# Shaping an antibody against an SCP2 domain

The starting design is an antibody Fv that sits against a largely helical patch and a neighbouring strand of an SCP2 domain-containing protein from Actinomycetes.

Target: MTPAVLRDLVNADEALVRRGRLVRGTVRIDVGGERWYLTIEQGRIAEAGTEVPGGAQTRLSLSAGQEEWDAFWEAEPRPGHHDLMALLRRRVLTVEGDTHLFMSHLRYIKDVLEKPRSVATRRIPS

Starting design: VH: EVQLVESGAEVKKPGSSVKVSCMASGGKFEWYAFSWVRQAPGQGLEWMGGIFLFLELTNYAQKFQGRVTITADASTSTVYMELSSLRSEDTAVYYCARAPPTKTLRSTAGPIGVWGQGTTVTVSS VL: QSALTQPASLSGSPGQSITISCSGSSSDFSGYADFSWYQQHPGKAPKLIIYDNTKRPSGVSDRLSGSKSGTTASLTISGLQAEDEADYYCSSRTSSDRWVFGGGTKLTVL

Co-folded model of the target and the binder:
């Protein structure tokens, strides 16, 4: 899974993009030791990569270890690994920055971060 | 225009319990941390505990563990504080208070931007 | 005894600057702890005046400023006015995730 693959999965889902039409800004996702930057414009991911986007400040960061993201991205994750809220309560996910953005758009953020599960069920060769 | 409206003053006997309510108007009730803070006459502010429904977290100051229970009802936007085994030292004004989301989502407390009017609880025989 | 130590009282003359200290131990507080300050006039509920160490809510005078060094926070009030006469409380979250208030400082403007 890469930031570019995640971008393409999200942007191909027009219902998801519409659900996030009020979401804008750069979100950082820490996947183990790697940082993913997603620049969102009205629900569409305009830029995705591992380098800090020029001129934009990160509004929100979501951080977890590689093993927690691997378990979360399984096609059918186990209880406790299936929901961002469970990861937060277990303190294996850290959400920092504009936490109001996270809470007010929780459904959109969950749907974006669950997109890799669609690739996991097909076991697409990389 | 968020307001916190607390229940009315109470007079209680030692050994009994009190339950104070706090109704929040306006906004996203589950997205904020709520705290109870008390102030005895002539004394300072004392945090009793808090609740954050978004993460289903409740936490209490060590001094009050075992005597305080904080609950919330999202359908009525109401927070409750129940203090048991009352003593004369529990005579105080009890404030409910609302904190905005912290910069890290893992706490039942934060900077308190909105305060209730306070509920006077008097414990006397 | 609070885990946050403040002077019990301070005084100053109109137009002066005054600084209120708030000290926590490294055993109770992270060096990354965030501090807030509250102003309370007699008979009124407390009012948040500083959060996240240095930030002022909308409507709070820029004469009030906050700072932090390690586990010690400071509130500075410049250009003292009669309306600044109040009780002031610092507050922060301990390493065990409990919120505490300092003991309070009564500020008198003479």
């Amino acid at each position: 899974m890469t930031p570019a693959v995640l971008r393409d999965l999200v942007n191909a889902d027009e219902a998801l993009v519409r659900r996030g039409r009020l979401v804008r800004g750069t979100v950082r996702i820490d996947v183990g030791g790697e940082r993913w930057y997603l620049t969102i414009e009205q629900g569409r991911i305009a830029e995705a990569g591992t380098e800090v986007p020029g001129g934009a400040q990160t509004r929100l960061s979501l951080s977890a270890g590689q093993e927690e993201w691997d378990a979360f991205w399984e096609a059918e994750p186990r209880p406790g690994h299936h929901d961002l809220m469970a990861l937060l309560r277990r303190r294996v996910l850290t959400v920092e920055g504009d936490t109001h953005l996270f809470m007010s758009h929780l459904r959109y953020i969950k749907d974006v971060l669950e997109k890799p599960r669609s690739v996991a069920t097909r076991r697409i060769p990389s | 225009e968020v307001q916190l409206v607390e229940s009315g003053a109470e007079v209680k006997k030692p050994g009994s319990s009190v339950k104070v309510s706090c109704m929040a108007s306006g906004g996203k009730f589950e997205w904020y941390a709520f705290s109870w803070v008390r102030q005895a006459p002539g004394q300072g502010l004392e945090w009793m505990g808090g609740i954050f429904l978004f993460l289903e977290l409740t936490n209490y100051a060590q001094k009050f563990q075992g005597r305080v229970t904080i609950t919330a009802d999202a359908s009525t936007s109401t927070v409750y504080m129940e203090l048991s085994s009352l003593r004369s030292e529990d005579t105080a004004v009890y404030y409910c208070a609302r904190a905005p989301p912290t910069k890290t989502l893992r706490s039942t407390a934060g900077p308190i931007g909105v305060w209730g009017q306070g509920t006077t609880v008097t414990v006397s025989s | 005894q609070s885990a946050l130590t403040q002077p019990a009282s301070l005084s100053g003359s109109p137009g002066q600057s005054i600084t209120i200290s708030c000290s926590g131990s490294s055993s109770d507080f992270s060096g990354y702890a965030d501090f807030s300050w509250y102003q309370q006039h007699p008979g009124k509920a407390p009012k948040l005046i500083i959060y996240d160490n240095t930030k002022r809510p909308s409507g709070v005078s820029d004469r009030l400023s906050g700072s932090k060094s390690g586990t010690t926070a400071s509130l500075t009030i410049s250009g003292l006015q009669a309306e600044d006469e109040a009780d002031y409380y610092c507050s922060s979250r301990t390493s065990s995730d409990r919120w505490v208030f300092g003991g309070g400082t009564k500020l008198t403007v003479l």

Numbering runs sequentially along each chain; H: marks heavy-chain residues, L: light-chain residues, and target residues have no prefix. Nothing here is measured: structures are computed, and a prediction model's score for the interface decides each outcome.

H:W31 rests against H100, M103 and S104, H:F54 against M85, F102, M103 and L106, and H:L55 against L88. In CDR-H3, the backbones of H:T102, H:K103 and H:L105 hydrogen-bond to T99, G97 and V95 respectively. This design is the first lead.

## 1. CDR-H2 and CDR-H3

Problem: What does H:F54V + H:L105Y do?

Solution: The candidate is predicted to bind far worse, and the model cannot place it reliably. H:F54 and H:L105 both contact F102 and M103 in the lead. Valine may underfill this greasy patch while tyrosine crowds it, though the effects cannot be separated.

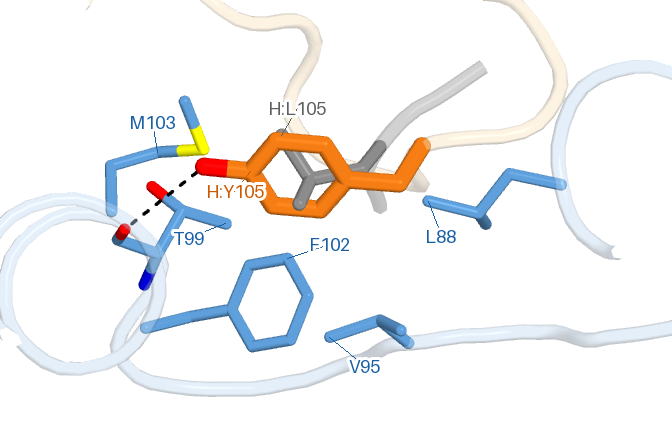
H:L105Y beside V95, T99, F102 and M103, with the old side chain gray, the new orange and target residues blue. In every panel, a dashed line is a polar contact in that particular model; a bond that most other predictions lack is treated as absent in the text.

## 2. CDR-H2 and CDR-H3

Problem: How about H:F54S + H:L55F + H:P101V + H:L105Y?

Solution: It is far inferior by the score, with no dependable placement. Small, polar serine plausibly cannot replace a phenyl ring among hydrophobic residues, but three other mutations share the suspicion.

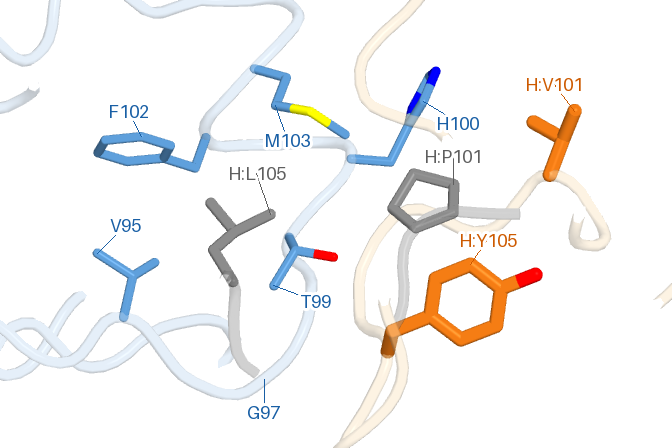
H:L105Y and H:P101V near V95, T99, H100 and M103, laid onto the earlier pose.

## 3. CDR-H1 and CDR-H3

Problem: What follows from H:W31Y + H:T102A?

Solution: Predicted binding is better, and this becomes the current lead. Tyrosine keeps tryptophan's contacts and adds a hydrogen bond to the M103 backbone, while H:P101 now reaches H100. Alanine preserves the bond to T99, which uses the binder's backbone. Either mutation could be responsible.

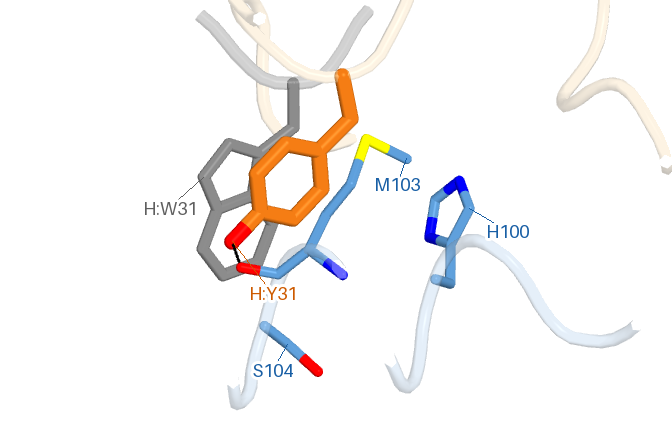
H:W31Y beside H100, M103 and S104.

## 4. CDR-H1 and CDR-H3

Problem: How does H:Y31D + H:Y32S + H:P101W fare?

Solution: Far worse binding is predicted, and the docking becomes uncertain. All three original residues touch H100. Losing two rings and inserting a bulky tryptophan probably dismantles that cradle.

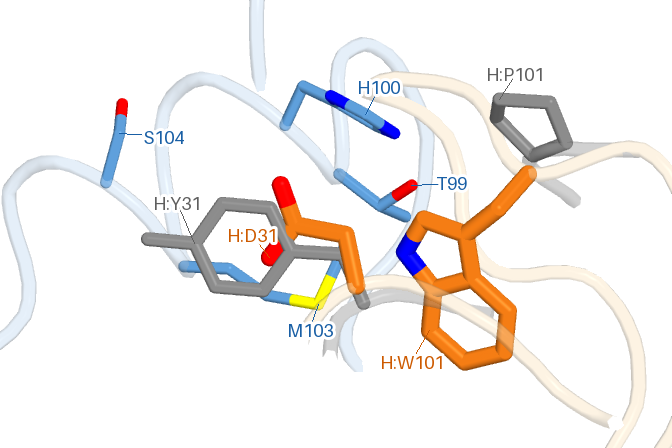
H:Y31D and H:P101W near T99, H100, M103 and S104, laid onto the earlier pose.

## 5. CDR-H1 and CDR-L1

Problem: What about H:Y31N + L:Y32S?

Solution: This candidate is inferior by the score. Asparagine touches only M103, giving up H100, S104 and the hydrogen bond. Neither L:Y32 nor its replacement holds the target, so the lost heavy-chain ring is the likelier cause.

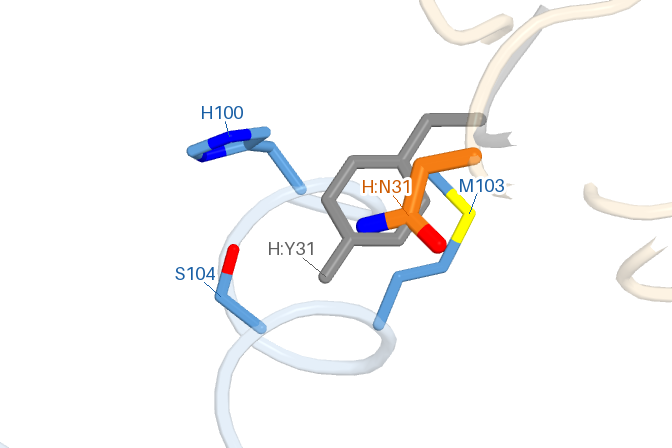
H:Y31N beside H100, M103 and S104.

## 6. Both chains

Problem: Where does H:Y31H + H:L55K + H:K103R + L:D97W lead?

Solution: It is predicted to bind far worse, and no trustworthy complex emerges. Tryptophan cannot keep L:D97's salt bridge with R91, and lysine brings charge to the residue that touched hydrophobic L88. Any of the four mutations may contribute.

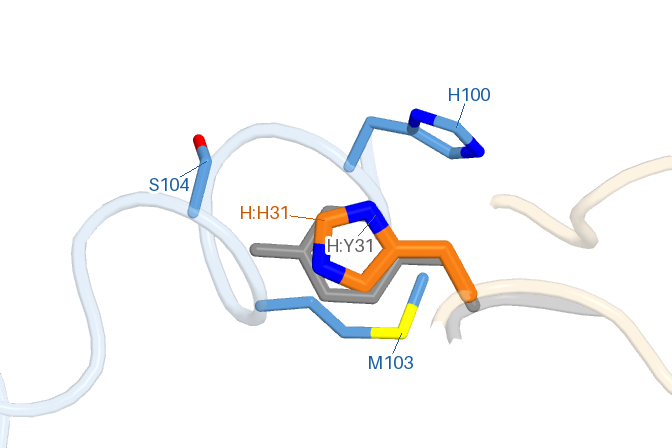
H:Y31H near H100, M103 and S104, laid onto the earlier pose.

## 7. CDR-H1 and CDR-H2

Problem: What happens when a hydroxyl changes places, in H:Y31F + H:F54Y?

Solution: By the score the result is far inferior, and its position is unresolved. H:F31 lacks the hydroxyl that could bond to M103, while H:Y54 may push one into the nonpolar patch around M85 and F102.

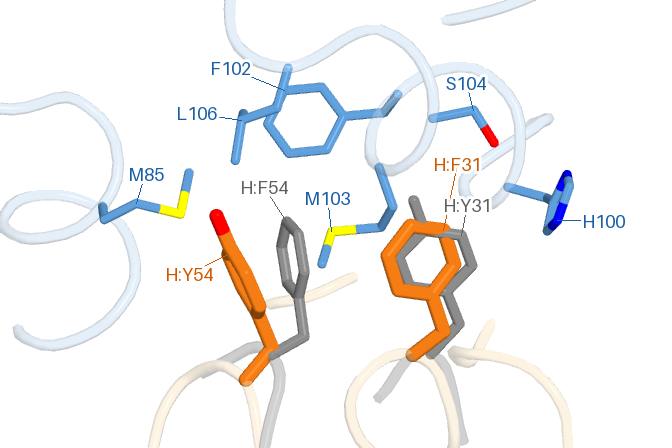
H:F54Y and H:Y31F with M85, H100, F102, M103, S104 and L106.

## 8. Both chains

Problem: How does H:Y31F + H:F34Y + H:A102L + L:Y32S compare?

Solution: It is superior by the score and takes over as the current lead. H:F31 still covers H100, M103 and S104, H:L102 keeps the backbone bond to T99, and H:F52 now meets M103. H:Y34 and L:S32 make no lasting target contact. The gain belongs to the set, but it suggests that H:F54Y was candidate 7's problem.

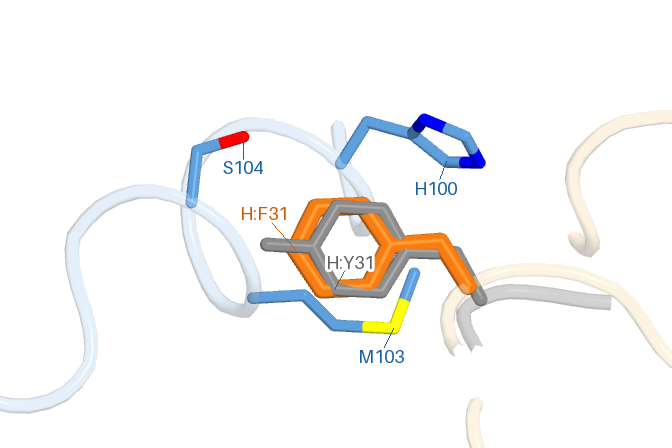
H:Y31F beside H100, M103 and S104.

## 9. CDR-H3 and CDR-L3

Problem: What do three leucines do, in H:T104L + H:R106L + L:D97L?

Solution: The prediction is for far worse binding. The pose moves, and H:L106 takes the contacts with V95, T99, F102 and M103 that belonged to H:L105, as though the loop slips by one residue. H:L104 only grazes E96 and G97. Both the salt bridge and the backbone bond to R91 disappear, as do the contacts of H:Y32 and H:F52.

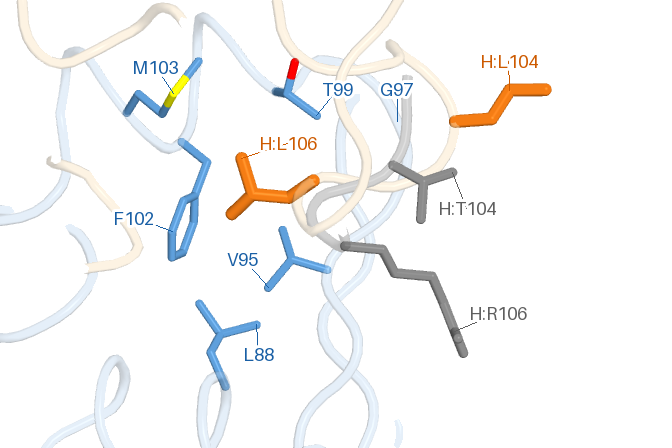
H:R106L and H:T104L near V95, G97, T99, F102 and M103, with the old binder laid onto the new pose.

## 10. The heavy-chain loops

Problem: What comes of H:F31L + H:F54Y + H:R106K?

Solution: This candidate is far inferior by the score and cannot be docked with confidence. H:F54Y again accompanies a collapse, consistent with a misplaced hydroxyl, though losing the H:F31 ring or changing H:R106 beside R91 could also matter.

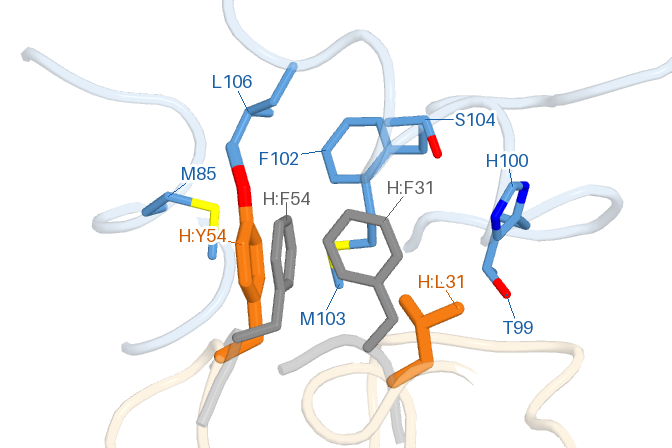
H:F54Y and H:F31L with M85, H100, F102, M103 and L106.

## 11. Both chains

Problem: How does H:Y32L + H:F52L + H:L102I + L:D97R turn out?

Solution: It is predicted to bind far worse. The leucines lose the rings' contacts with H100 and M103, and arginine replaces the salt bridge to R91 with a likely repulsion. The bond to T99 survives, and new contacts with M85, R89 and R91 apparently do not compensate.

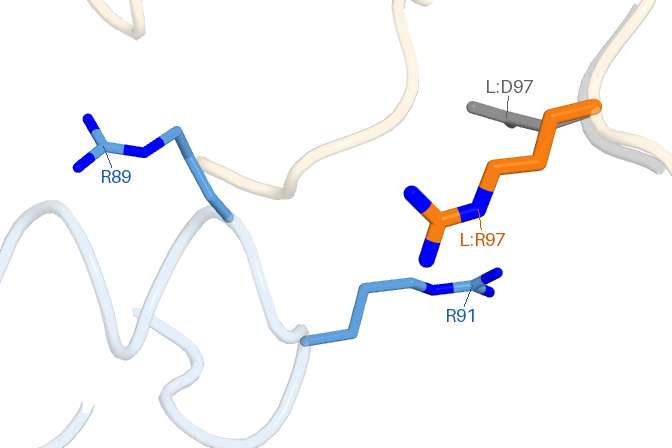
L:D97R near R89 and R91, with the old binder laid onto the new pose.

## 12. CDR-H3

Problem: What if one proline goes and another arrives, in H:P100L + H:T108P?

Solution: Better binding is predicted, making this the current lead. Neither position engages the target before or after, so contacts do not explain the gain. Proline restricts the backbone, and moving it may favor the bound loop shape.

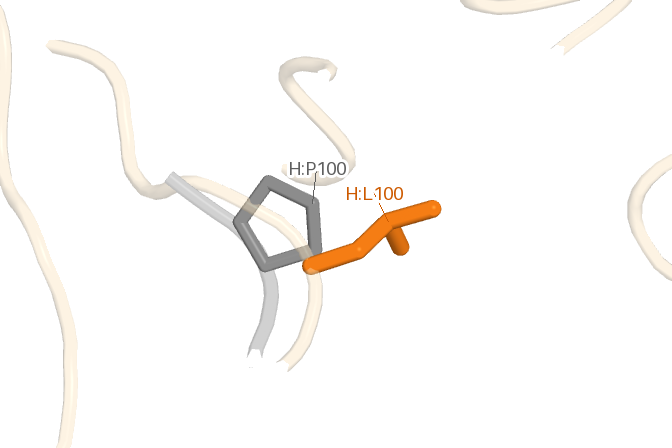
H:P100L, with no target residue close enough to draw.

## 13. CDR-H1 and CDR-H3

Problem: What is the effect of H:K28I + H:L102A?

Solution: The score is about level, so the lead stays. H:I28, like the lysine, does not engage the target, and alanine retains the bond to T99. H:T104 gains a hydrogen bond to E96 while H:R106 loses its bond to R91, perhaps an even trade.

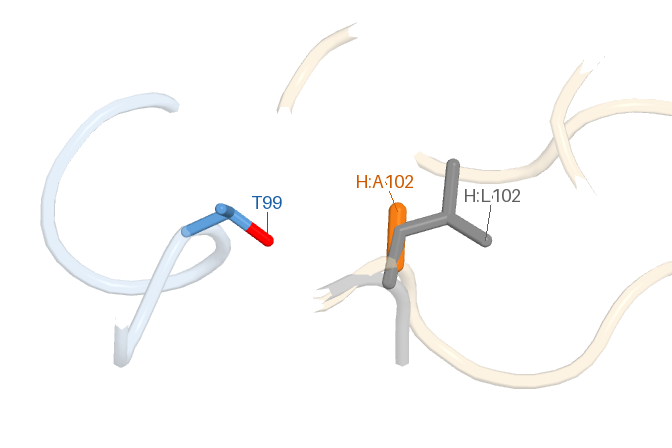
H:L102A beside T99.

## 14. CDR-H1 and CDR-H3

Problem: How does H:F31Y + H:Y32R + H:K103I perform?

Solution: Predicted binding is essentially unchanged, and the lead is kept. Tyrosine bonds to the M103 backbone, but H:F31's backbone bond to H100 goes, as does H:Y32's contact there. Isoleucine keeps the pairing with G97, as suits a bond between backbones.

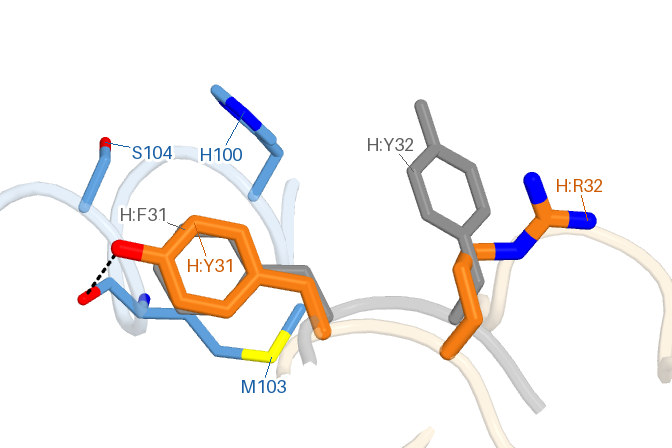
H:F31Y and H:Y32R near H100, M103 and S104.

## 15. CDR-H1 and CDR-H3

Problem: What about H:K28I + H:I112L?

Solution: It roughly ties with the current lead, which stays. Neither position has a stable target contact, and H:F31 loses its packing against H100 at no evident cost.

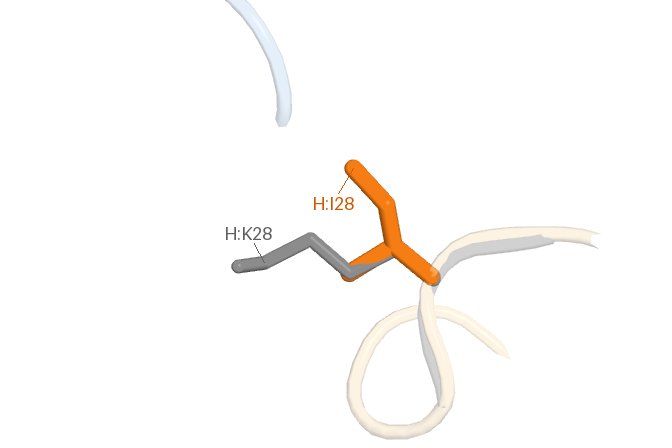
H:K28I, with no target residue near enough to show.

## 16. CDR-H3 and CDR-L1

Problem: What does H:L102A + H:G110L + L:D34K bring?

Solution: Superior by the score, it becomes the current lead. The T99 bond persists, and the other two positions remain out of steady contact, leaving the gain unexplained. Since H:L102A also appears in the neutral candidate 13, an indirect effect of H:G110L or L:D34K seems likelier.

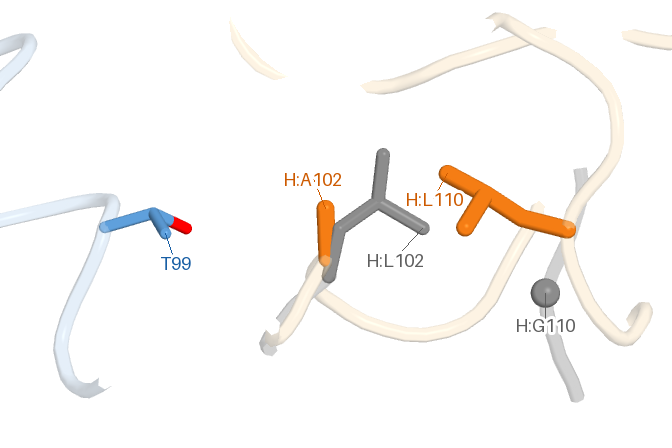
H:L102A and H:G110L, with T99 drawn.

## 17. CDR-H3 and CDR-L3

Problem: How does H:A102T + L:D97N compare?

Solution: It is predicted to bind far worse. Threonine keeps the backbone bond to T99, but neutral asparagine only brushes R91. Asparagine is close to aspartate in size, so the lost charge is the main suspect, though it is not tested alone.

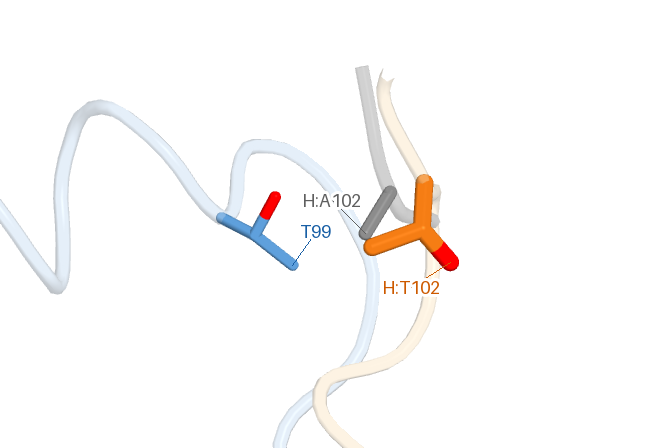
H:A102T beside T99.

## What this target wants

The best design is candidate 16, far superior to the start by the score, with a confidently modelled interface. It carries H:W31F + H:F34Y + H:P100L + H:T102A + H:T108P + H:G110L + L:Y32S + L:D34K.

Final design: VH: EVQLVESGAEVKKPGSSVKVSCMASGGKFEFYAYSWVRQAPGQGLEWMGGIFLFLELTNYAQKFQGRVTITADASTSTVYMELSSLRSEDTAVYYCARALPAKTLRSPALPIGVWGQGTTVTVSS VL: QSALTQPASLSGSPGQSITISCSGSSSDFSGSAKFSWYQQHPGKAPKLIIYDNTKRPSGVSDRLSGSKSGTTASLTISGLQAEDEADYYCSSRTSSDRWVFGGGTKLTVL

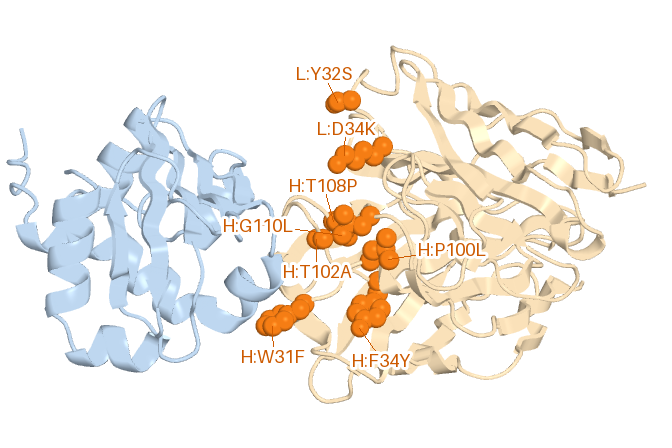
The final complex, with the target pale blue, the binder pale orange and side chains changed from the start as orange spheres.

The predictions favor hydrophobic cover around F102 and M103, supplied by H:F54 and H:L105 with support from H:F52. Over H100, M103 and S104 they favor phenylalanine or tyrosine at H:31, with H:Y32 alongside.

They also favor a CDR-H3 whose backbone bonds to T99, G97 and V95. Side chains at H:102 and H:103 have some freedom, and loop changes away from the contact surface can help. At the rim, acidic residues suit the target's arginines: L:D97 pairs with R91, and H:E56 with R89.

The changes to avoid are replacing H:F54, even with tyrosine, putting tyrosine at H:105, placing small polar residues at H:31, and removing the charge of L:D97. Each appears only in losing candidates, though always alongside other mutations, so the blame remains an inference.